# Side-chain swaps in a minibinder against a clostridial nucleotidyltransferase domain protein

The target is a polymerase beta nucleotidyltransferase domain-containing protein from Clostridia.

Target sequence: MDKDLLIKKLTAYFSDQDDIEIVYLFGSVAKGKNRRSSDVDIAVLFSEGMPLLERFERKLEIAGELEEMLGTEADVIDLEEADIYFVRQVMLNKKLLIDKNVHRRVKFEVNSRRIFFDMKPFYDMYHEQALKRLERE

Starting minibinder sequence: NKLEKIEKYIKRVIKKIRDTKKKIKENIDDYEITFEAFAYLRHLISRLKLAIFVYPVTKAELRAQ

This is the structural model for those sequences.
Amino acid sequence: MDKDLLIKKLTAYFSDQDDIEIVYLFGSVAKGKNRRSSDVDIAVLFSEGMPLLERFERKLEIAGELEEMLGTEADVIDLEEADIYFVRQVMLNKKLLIDKNVHRRVKFEVNSRRIFFDMKPFYDMYHEQALKRLERE
Amino acid sequence: NKLEKIEKYIKRVIKKIRDTKKKIKENIDDYEITFEAFAYLRHLISRLKLAIFVYPVTKAELRAQ
Repeated sequence: MDKDLLIKKLTAYFSDQDDIEIVYLFGSVAKGKNRRSSDVDIAVLFSEGMPLLERFERKLEIAGELEEMLGTEADVIDLEEADIYFVRQVMLNKKLLIDKNVHRRVKFEVNSRRIFFDMKPFYDMYHEQALKRLERE
Repeated sequence: NKLEKIEKYIKRVIKKIRDTKKKIKENIDDYEITFEAFAYLRHLISRLKLAIFVYPVTKAELRAQ
């Protein structure tokens, strides 16, 4: 599928979702490297105050609807529950599709970056230990 | 069916965990690749734990209906 057509379809789909405020496309598709059966990687911020169980159910529903619409696997990331180090990876290669709340979006992006850099030295230590554990498996 | 959706999700996450561990092992000397892959692996493990928690809660809610 052409990247411009993909972005059009995703933007139209998410524009109709009243419980999702911010949507990013990320990963290989956002970089323009998508060939054919690559996963479509989507990151979202749901409406403020939406409970964890409701967000979990909605992300599975959205992923299923996207797979049906696109004919390929879709991965939907709830940014409110995502690991801070993974959030950083999303932000490095993101394309903004939907922004219904600019203040919340900017606050999220600024705060997640600040937390990541504050914690990075500890993550680097963890990374080294995690490699050692994985080698023993 | 809510339970089937969760089961499918769990199976997909388990496969992605396995594939990500393999990627780390195959690229053990490349810091940039392993840094990104471990961040993703941590995320996947957290998602698996949440799905395992949600499954029995969802099952109990459906039985109460």

All structures and outcomes here are computed predictions, and none is confirmed by experiment.

## 1. Tyrosine 31 to phenylalanine

With binder tyrosine 31 swapped to phenylalanine, predicted affinity holds. In the binder's second helix, Tyr31 hydrogen-bonds to target Asp124 and rests against target His127. Phenylalanine lacks the hydroxyl and keeps only the ring contact, which suggests that the hydrogen bond is dispensable. The starting design remains the baseline.

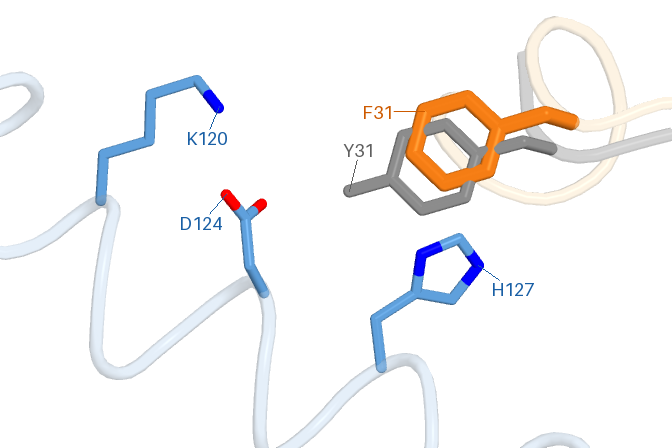
Binder tyrosine 31 to phenylalanine near target Asp124 and His127, with the old side chain gray, the new one orange and target residues blue. Throughout, dashed lines are the polar contacts of just the one model drawn; the discussion ignores those that don't recur across predictions.

## 2. Phenylalanine 35 to lysine

The phenylalanine 35 to lysine variant is predicted to bind the target less well. Binder Phe35, in the second helix, lies against target Phe116 and Tyr123. Lysine leaves both rings and makes only a backbone hydrogen bond with target His127, while binder Phe38 gains contact with target Leu134. Lost aromatic packing may explain the decline in this setting, and the swap is dropped.

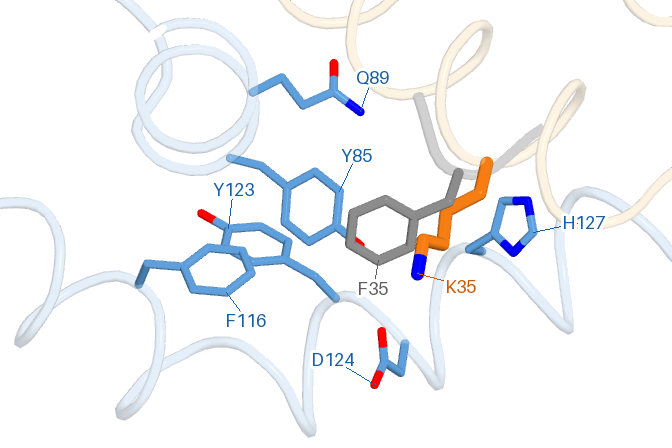
Binder phenylalanine 35 to lysine, with target Phe116, Tyr123 and His127.

## 3. Arginine 12 to lysine

Swapping binder arginine 12 to lysine leaves modelled binding steady versus the baseline. From the first helix, Arg12 forms a salt bridge with target Glu67 and touches target Glu73. Lysine keeps that bridge, adds another to target Asp75 and hydrogen-bonds to the backbone of target Ala74, but binder Lys16 loses its bridge to Glu73. The charge pairs appear to rearrange without net benefit, and the baseline stands.

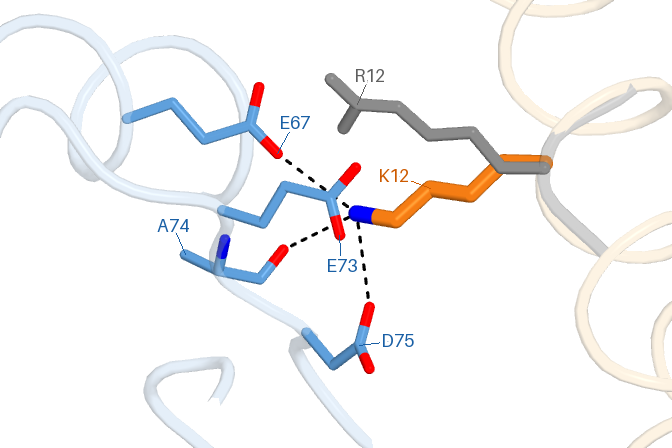
Binder arginine 12 to lysine, with target Glu67, Glu73, Ala74 and Asp75.

## 4. Lysine 2 to glycine

If lysine 2 to glycine is tested, it is expected to come out level with the baseline. Binder Lys2, at the start of the first helix, pairs with target Glu57, whereas glycine makes no lasting contact. This salt bridge therefore seems to contribute little. The swap is not kept.

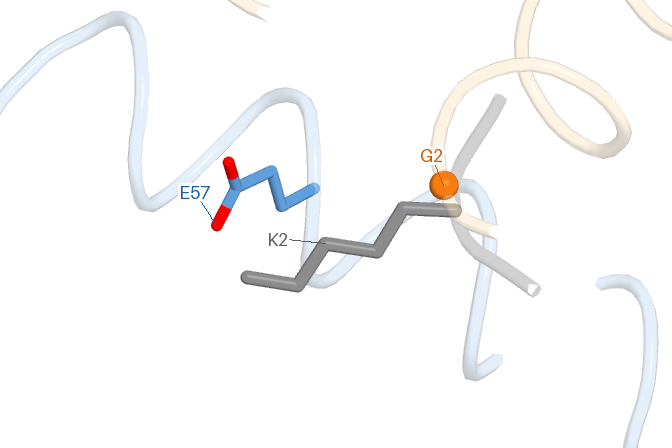
Binder lysine 2 to glycine, with target Glu57.

## 5. Alanine 51 to tryptophan

As a result of swapping alanine 51 to tryptophan, predicted affinity decreases. Binder Ala51, in the second helix, sits against target Phe56, and tryptophan reaches target Leu60 as well. Although some contacts form elsewhere, binder Tyr9 loses its hold on target Phe56 and Lys59, and binder Val54 leaves target Leu53. The bulky ring probably displaces neighbors that already fit, so alanine stays.

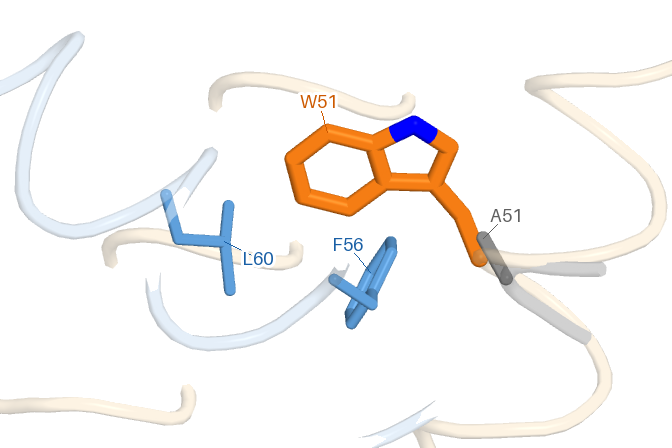
Binder alanine 51 to tryptophan, with target Phe56 and Leu60.

## 6. Isoleucine 6 to arginine

For the isoleucine 6 to arginine variant, computed binding to the target is worse. Binder Ile6, in the first helix, presses against target Phe56, while arginine finds no stable partner. New contacts elsewhere, including a hydrogen bond from binder Tyr55 to target Glu57, do not make up the difference. The target's ring likely needs a nonpolar neighbor here, and the swap is discarded.

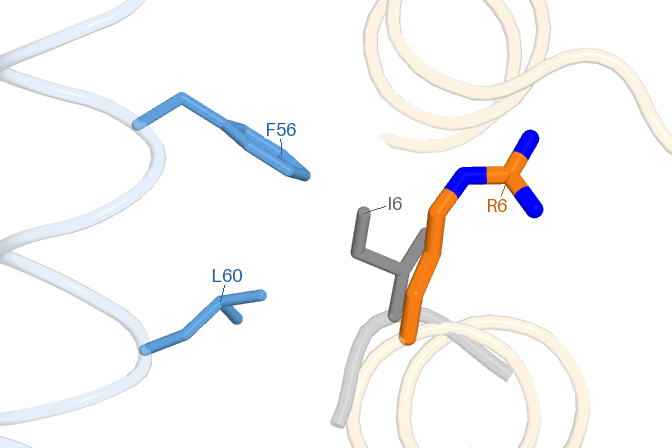
Binder isoleucine 6 to arginine, with target Phe56 and Leu60.

## 7. Phenylalanine 38 to methionine and isoleucine 45 to lysine

With phenylalanine 38 to methionine and isoleucine 45 to lysine, both in the binder's second helix, predicted binding improves over the baseline. Binder Phe38 contacts target His127, Ala130 and Leu131, whereas the more flexible methionine contacts only Leu131 in this model. Binder position 45 has no persistent target contact before or after. The contacts do not explain the gain, and neither swap can be credited alone. Both enter the baseline.

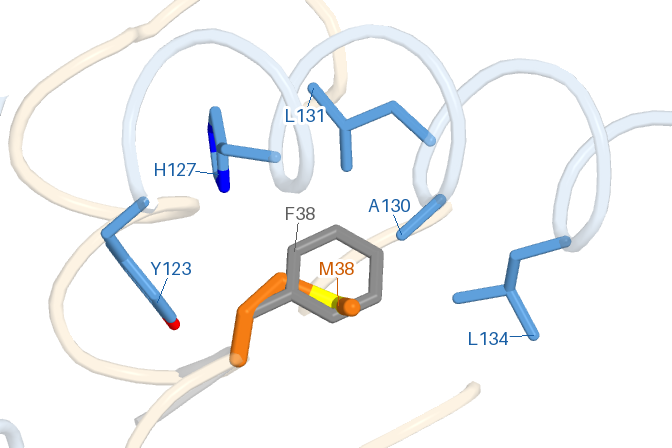
Binder phenylalanine 38 to methionine, with target His127, Ala130 and Leu131.

## 8. Phenylalanine 35 to lysine and glutamate 36 to lysine

Tested together, phenylalanine 35 to lysine and glutamate 36 to lysine are expected to finish level with the baseline. Binder Lys35 again gives up target Phe116 and Tyr123, but now lies along target Tyr85 and His127 and forms a salt bridge with target Asp124, which loses its hydrogen bond to binder Tyr31. Binder Lys36 keeps the glutamate's contact with target Gln89 and adds a backbone hydrogen bond to it.

These contacts may offset the missing ring, although both the companion swap and the baseline differ from round 2. Neither swap is retained.

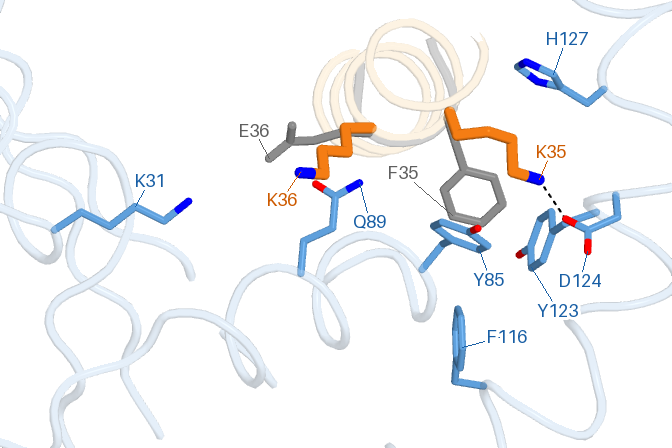
Binder phenylalanine 35 to lysine and glutamate 36 to lysine, with target Tyr85, Gln89, Phe116, Tyr123, Asp124 and His127.

## 9. Arginine 12 to valine and isoleucine 28 to arginine

After arginine 12 to valine and isoleucine 28 to arginine, computed affinity holds. Binder Val12 gives up salt bridges to target Glu67 and Glu73, and binder Lys16 also loses Glu73. In the loop between the binder's helices, Arg28 preserves the isoleucine's packing against target Leu131 and Glu135 and adds bridges to target Glu128 and Glu135. Gains and losses may cancel, or both may be small. The baseline is unchanged.

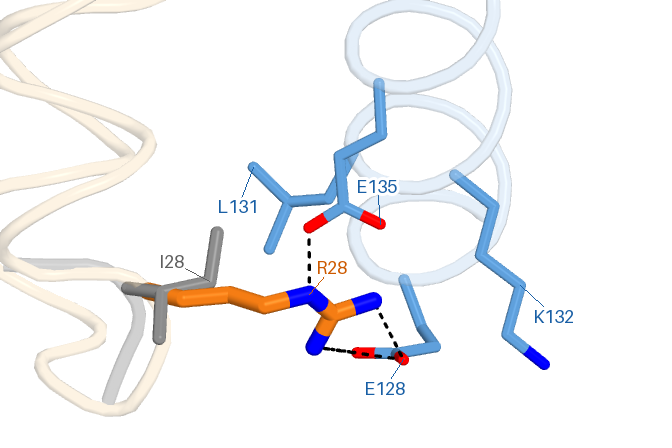
Binder isoleucine 28 to arginine, with target Glu128, Leu131 and Glu135.

## 10. Lysine 2 to phenylalanine and arginine 47 to phenylalanine

The variant carrying lysine 2 to phenylalanine and arginine 47 to phenylalanine is predicted to bind about as well as the baseline. Binder Lys2 only grazes target Glu57, whereas Phe2 settles against it and target Leu60. In the second helix, binder Arg47 pairs with target Asp75 but sits near the positive target Lys59; Phe47 instead lies against target Phe56, Lys59 and Leu60.

Binder Tyr9 meanwhile shifts from target Phe56 and Lys59 to target Ala63 and Gly64. The added packing seems to replace existing interactions without bettering them, and neither swap is kept.

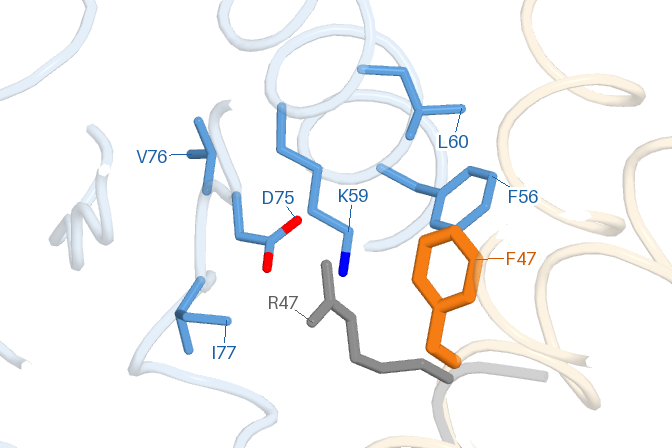
Binder arginine 47 to phenylalanine, with target Phe56, Lys59, Leu60 and Asp75.

## 11. Lysine 5 to arginine

With lysine 5 to arginine, modelled binding improves over the baseline. Binder Lys5, in the first helix, only brushes target Leu60, while arginine rests firmly against it. Because the charge is the same, the benefit plausibly comes from the longer side chain and its flat guanidinium group covering more of the leucine. Arg5 joins the baseline.

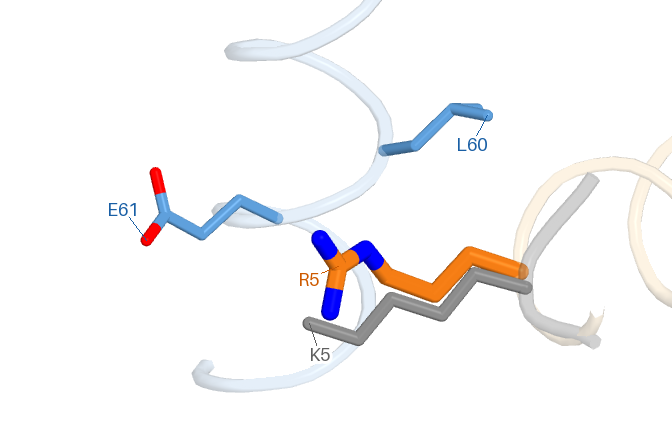
Binder lysine 5 to arginine, with target Leu60 and Glu61.

## 12. Phenylalanine 35 to serine

If phenylalanine 35 to serine is tested, it is expected to fall behind the baseline. Binder Ser35 keeps a backbone hydrogen bond to target Tyr123 and adds a further hydrogen bond, but loses the packing against that ring and target Phe116. Binder Met38 also loses contact with target His127, and binder Ala39 its backbone bond to Tyr123. Serine is probably too short to replace the ring's contacts as lysine may do in round 8. Phenylalanine stays.

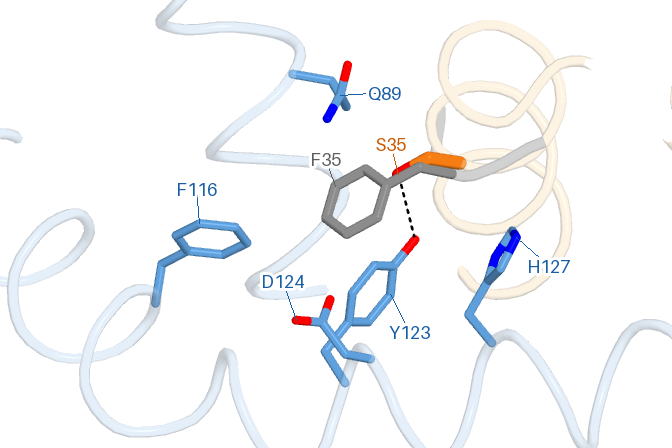
Binder phenylalanine 35 to serine, with target Phe116, Tyr123 and His127.

## 13. Lysine 21 to arginine and alanine 39 to serine

As a result of lysine 21 to arginine and alanine 39 to serine, predicted affinity decreases. Both new residues reproduce the old contacts. Binder Arg21, in the first helix, touches target Leu134 and pairs with target Glu137, while binder Ser39, in the second, touches target Tyr85 and makes a backbone hydrogen bond with target Tyr123. A hydroxyl may be poorly suited beside these rings, but the contacts show no clear cause and neither swap is isolated. Both are dropped.

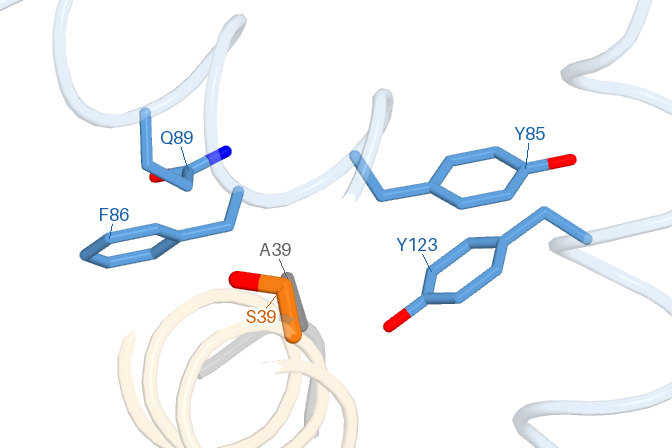
Binder alanine 39 to serine, with target Tyr85, Phe86 and Tyr123.

## 14. Tyrosine 31 to glutamine

For the tyrosine 31 to glutamine variant, the modelled interface is weaker. Binder Gln31 holds neither target Asp124 nor target His127. The losses spread along the helix, as binder Thr34 and Ala39 lose hydrogen bonds to target His127 and Tyr123, respectively, and binder Phe35 leaves target Phe116. Since phenylalanine is tolerated in round 1, the aromatic ring appears to be the useful feature. The baseline keeps tyrosine.

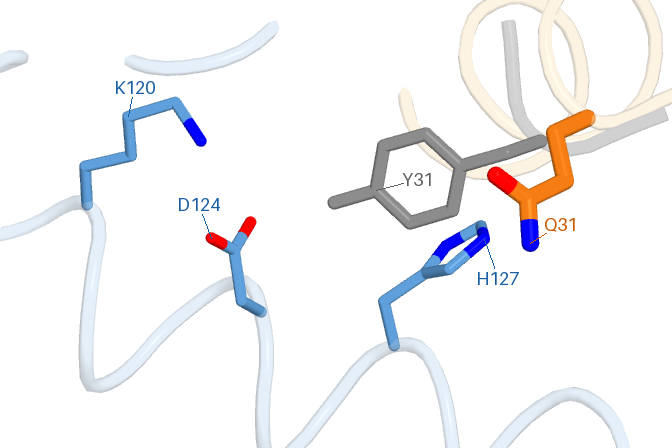
Binder tyrosine 31 to glutamine, with target Lys120, Asp124 and His127.

## 15. Glutamate 36 to asparagine

Glutamate 36 to asparagine leaves predicted binding steady versus the baseline. Binder Asn36 stays against target Gln89 and adds a backbone hydrogen bond, as lysine does in round 8. Next door, binder Phe35 trades target Phe116 for target Tyr85, Asp124 and His127. A negative charge seems unnecessary at binder position 36, and the neighboring ring can apparently change partners. The swap is not carried forward.

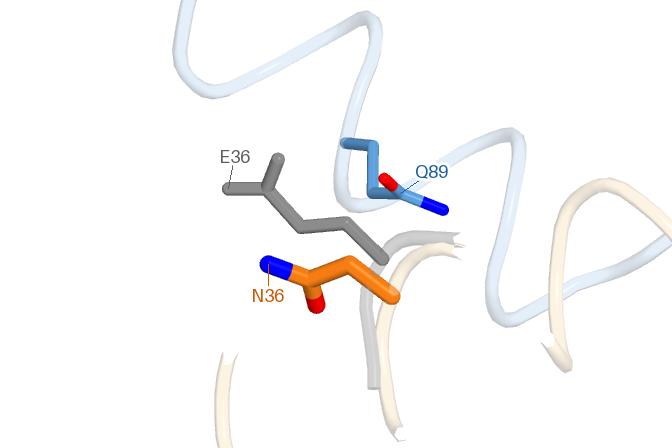
Binder glutamate 36 to asparagine, with target Gln89.

## 16. Histidine 43 to leucine

If histidine 43 to leucine is tested, it is predicted to come out behind the baseline. In the binder's second helix, both side chains nestle against target Ile77, Ala82 and Phe86, but only histidine hydrogen-bonds to the backbone of target Asp83. Binder Arg42 also loses packing against Asp83, and contacts shift at binder Phe35 and Ala39. The site likely rewards a well-placed polar group as well as nonpolar contact. Histidine is retained.

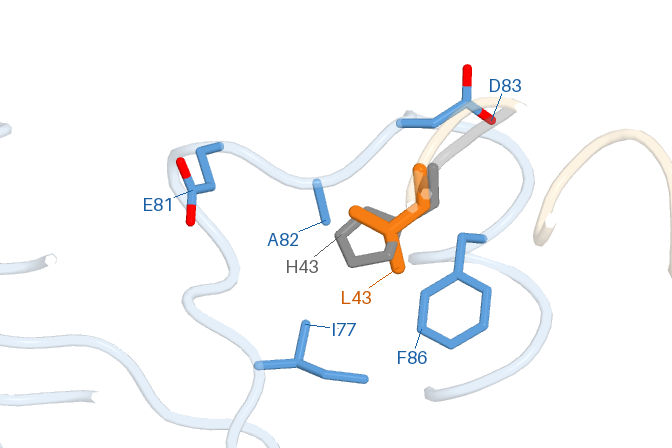
Binder histidine 43 to leucine, with target Ile77, Ala82, Asp83 and Phe86.

## 17. Arginine 47 to glutamate

As a result of swapping arginine 47 to glutamate, computed affinity increases. In this baseline, binder Arg47 pairs with target Glu81 while facing the like charge of target Lys59. Glutamate reverses the arrangement, bridging to Lys59 and sitting near the negative Glu81, and binder Tyr9 loses its hydrogen bond to Lys59.

Target Lys59 appears to be the more valuable partner. Removing the repulsion without forming a bridge brings no gain in round 10, though a second swap complicates that comparison. Glu47 enters the baseline.

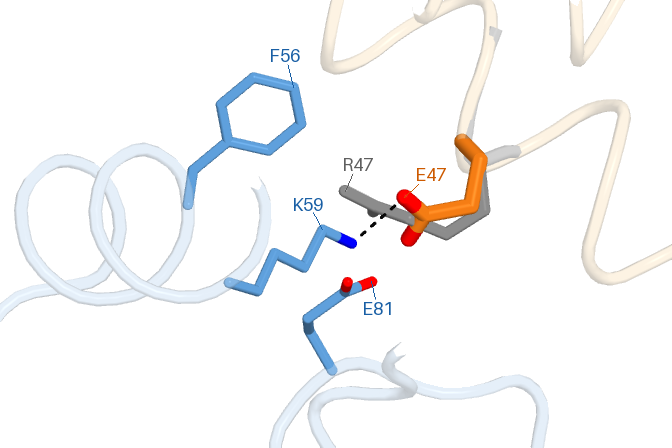
Binder arginine 47 to glutamate, with target Phe56, Lys59 and Glu81.

## 18. Alanine 39 to tyrosine

The alanine 39 to tyrosine variant is predicted to bind worse. Binder Tyr39 still touches target Tyr85, but exchanges the backbone hydrogen bond with target Tyr123 for packing. Binder Phe35 loses target Phe116 and its own backbone bond to Tyr123, and binder His43 loses its bond to target Asp83. The large ring probably keeps the helix from seating closely, and the swap is rejected.

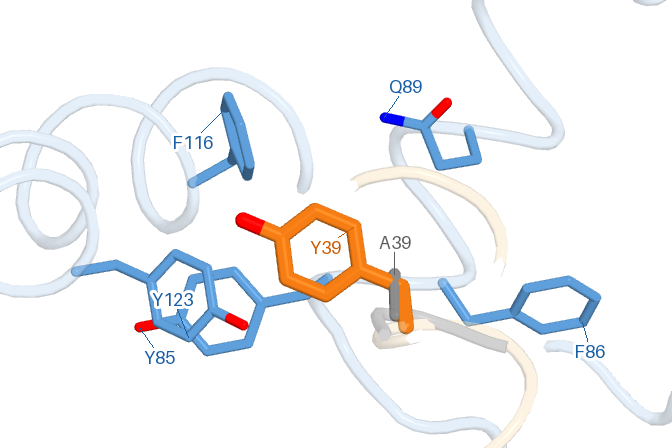
Binder alanine 39 to tyrosine, with target Tyr85, Phe116 and Tyr123.

## 19. Threonine 34 to asparagine and histidine 43 to arginine

With threonine 34 to asparagine and histidine 43 to arginine, predicted binding deteriorates sharply versus the baseline. In the second helix, binder Asn34 still touches target Leu131 but lacks the threonine's hydrogen bond to target His127. Binder Arg43 keeps target Ile77 and Phe86, loses target Ala82 and Asp83, and pairs with target Asp75, which no longer pairs with binder Lys16. Binder Phe35 also leaves target Phe116.

The missing bond to the Asp83 backbone echoes round 16, but the large drop cannot be assigned to either swap alone. Neither is kept.

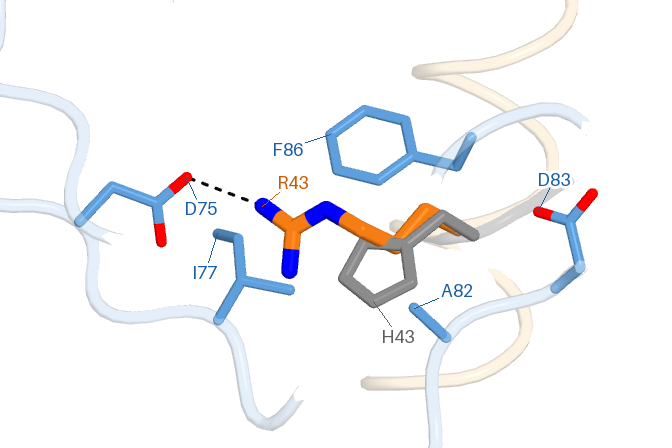
Binder histidine 43 to arginine, with target Asp75, Ile77, Ala82, Asp83 and Phe86.

## The final design

The best design is the baseline from round 17, which carries lysine 5 to arginine, phenylalanine 38 to methionine, isoleucine 45 to lysine and arginine 47 to glutamate. It is predicted to bind far better than the starting design, and its interface is modelled with confidence.

Final sequence: NKLERIEKYIKRVIKKIRDTKKKIKENIDDYEITFEAMAYLRHLKSELKLAIFVYPVTKAELRAQ

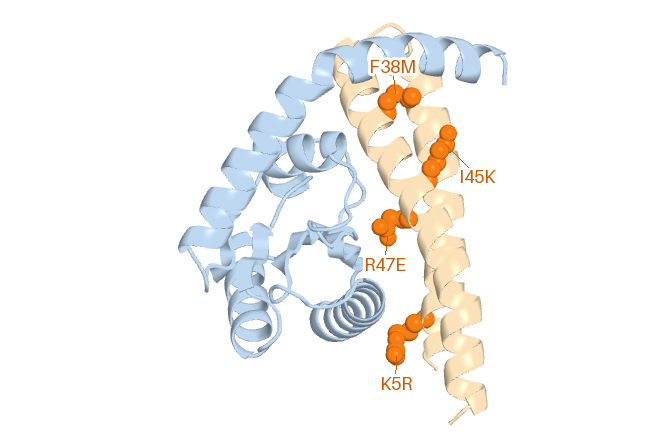
The whole final complex, with the target pale blue, the binder pale orange and side chains that differ from the start as orange spheres.

## What the predictions favor

The predictions favor a second helix that sits closely against the target's aromatic residues. Binder position 31 does best with an aromatic ring against target His127, and position 35 with phenylalanine near target Phe116 and Tyr123. Binder position 39 suits a small alanine beside target Tyr85, and position 43 a histidine that both packs and bonds to the backbone of target Asp83. Binder Met38 and Lys45 are supported only as a pair.

Around target Phe56, Lys59 and Leu60, the favored binder has nonpolar Ile6, small Ala51, Arg5 lying over the leucine and Glu47 complementing the lysine's charge. Binder positions 2, 12 and 36 appear permissive, and extra salt bridges do not reliably raise predicted affinity.

The predictions argue against bulky rings at binder positions 39 and 51, arginine at 6, glutamine at 31, and replacements for His43 that give up its hydrogen bond. They also disfavor removing the ring at binder position 35 unless other contacts make up for it.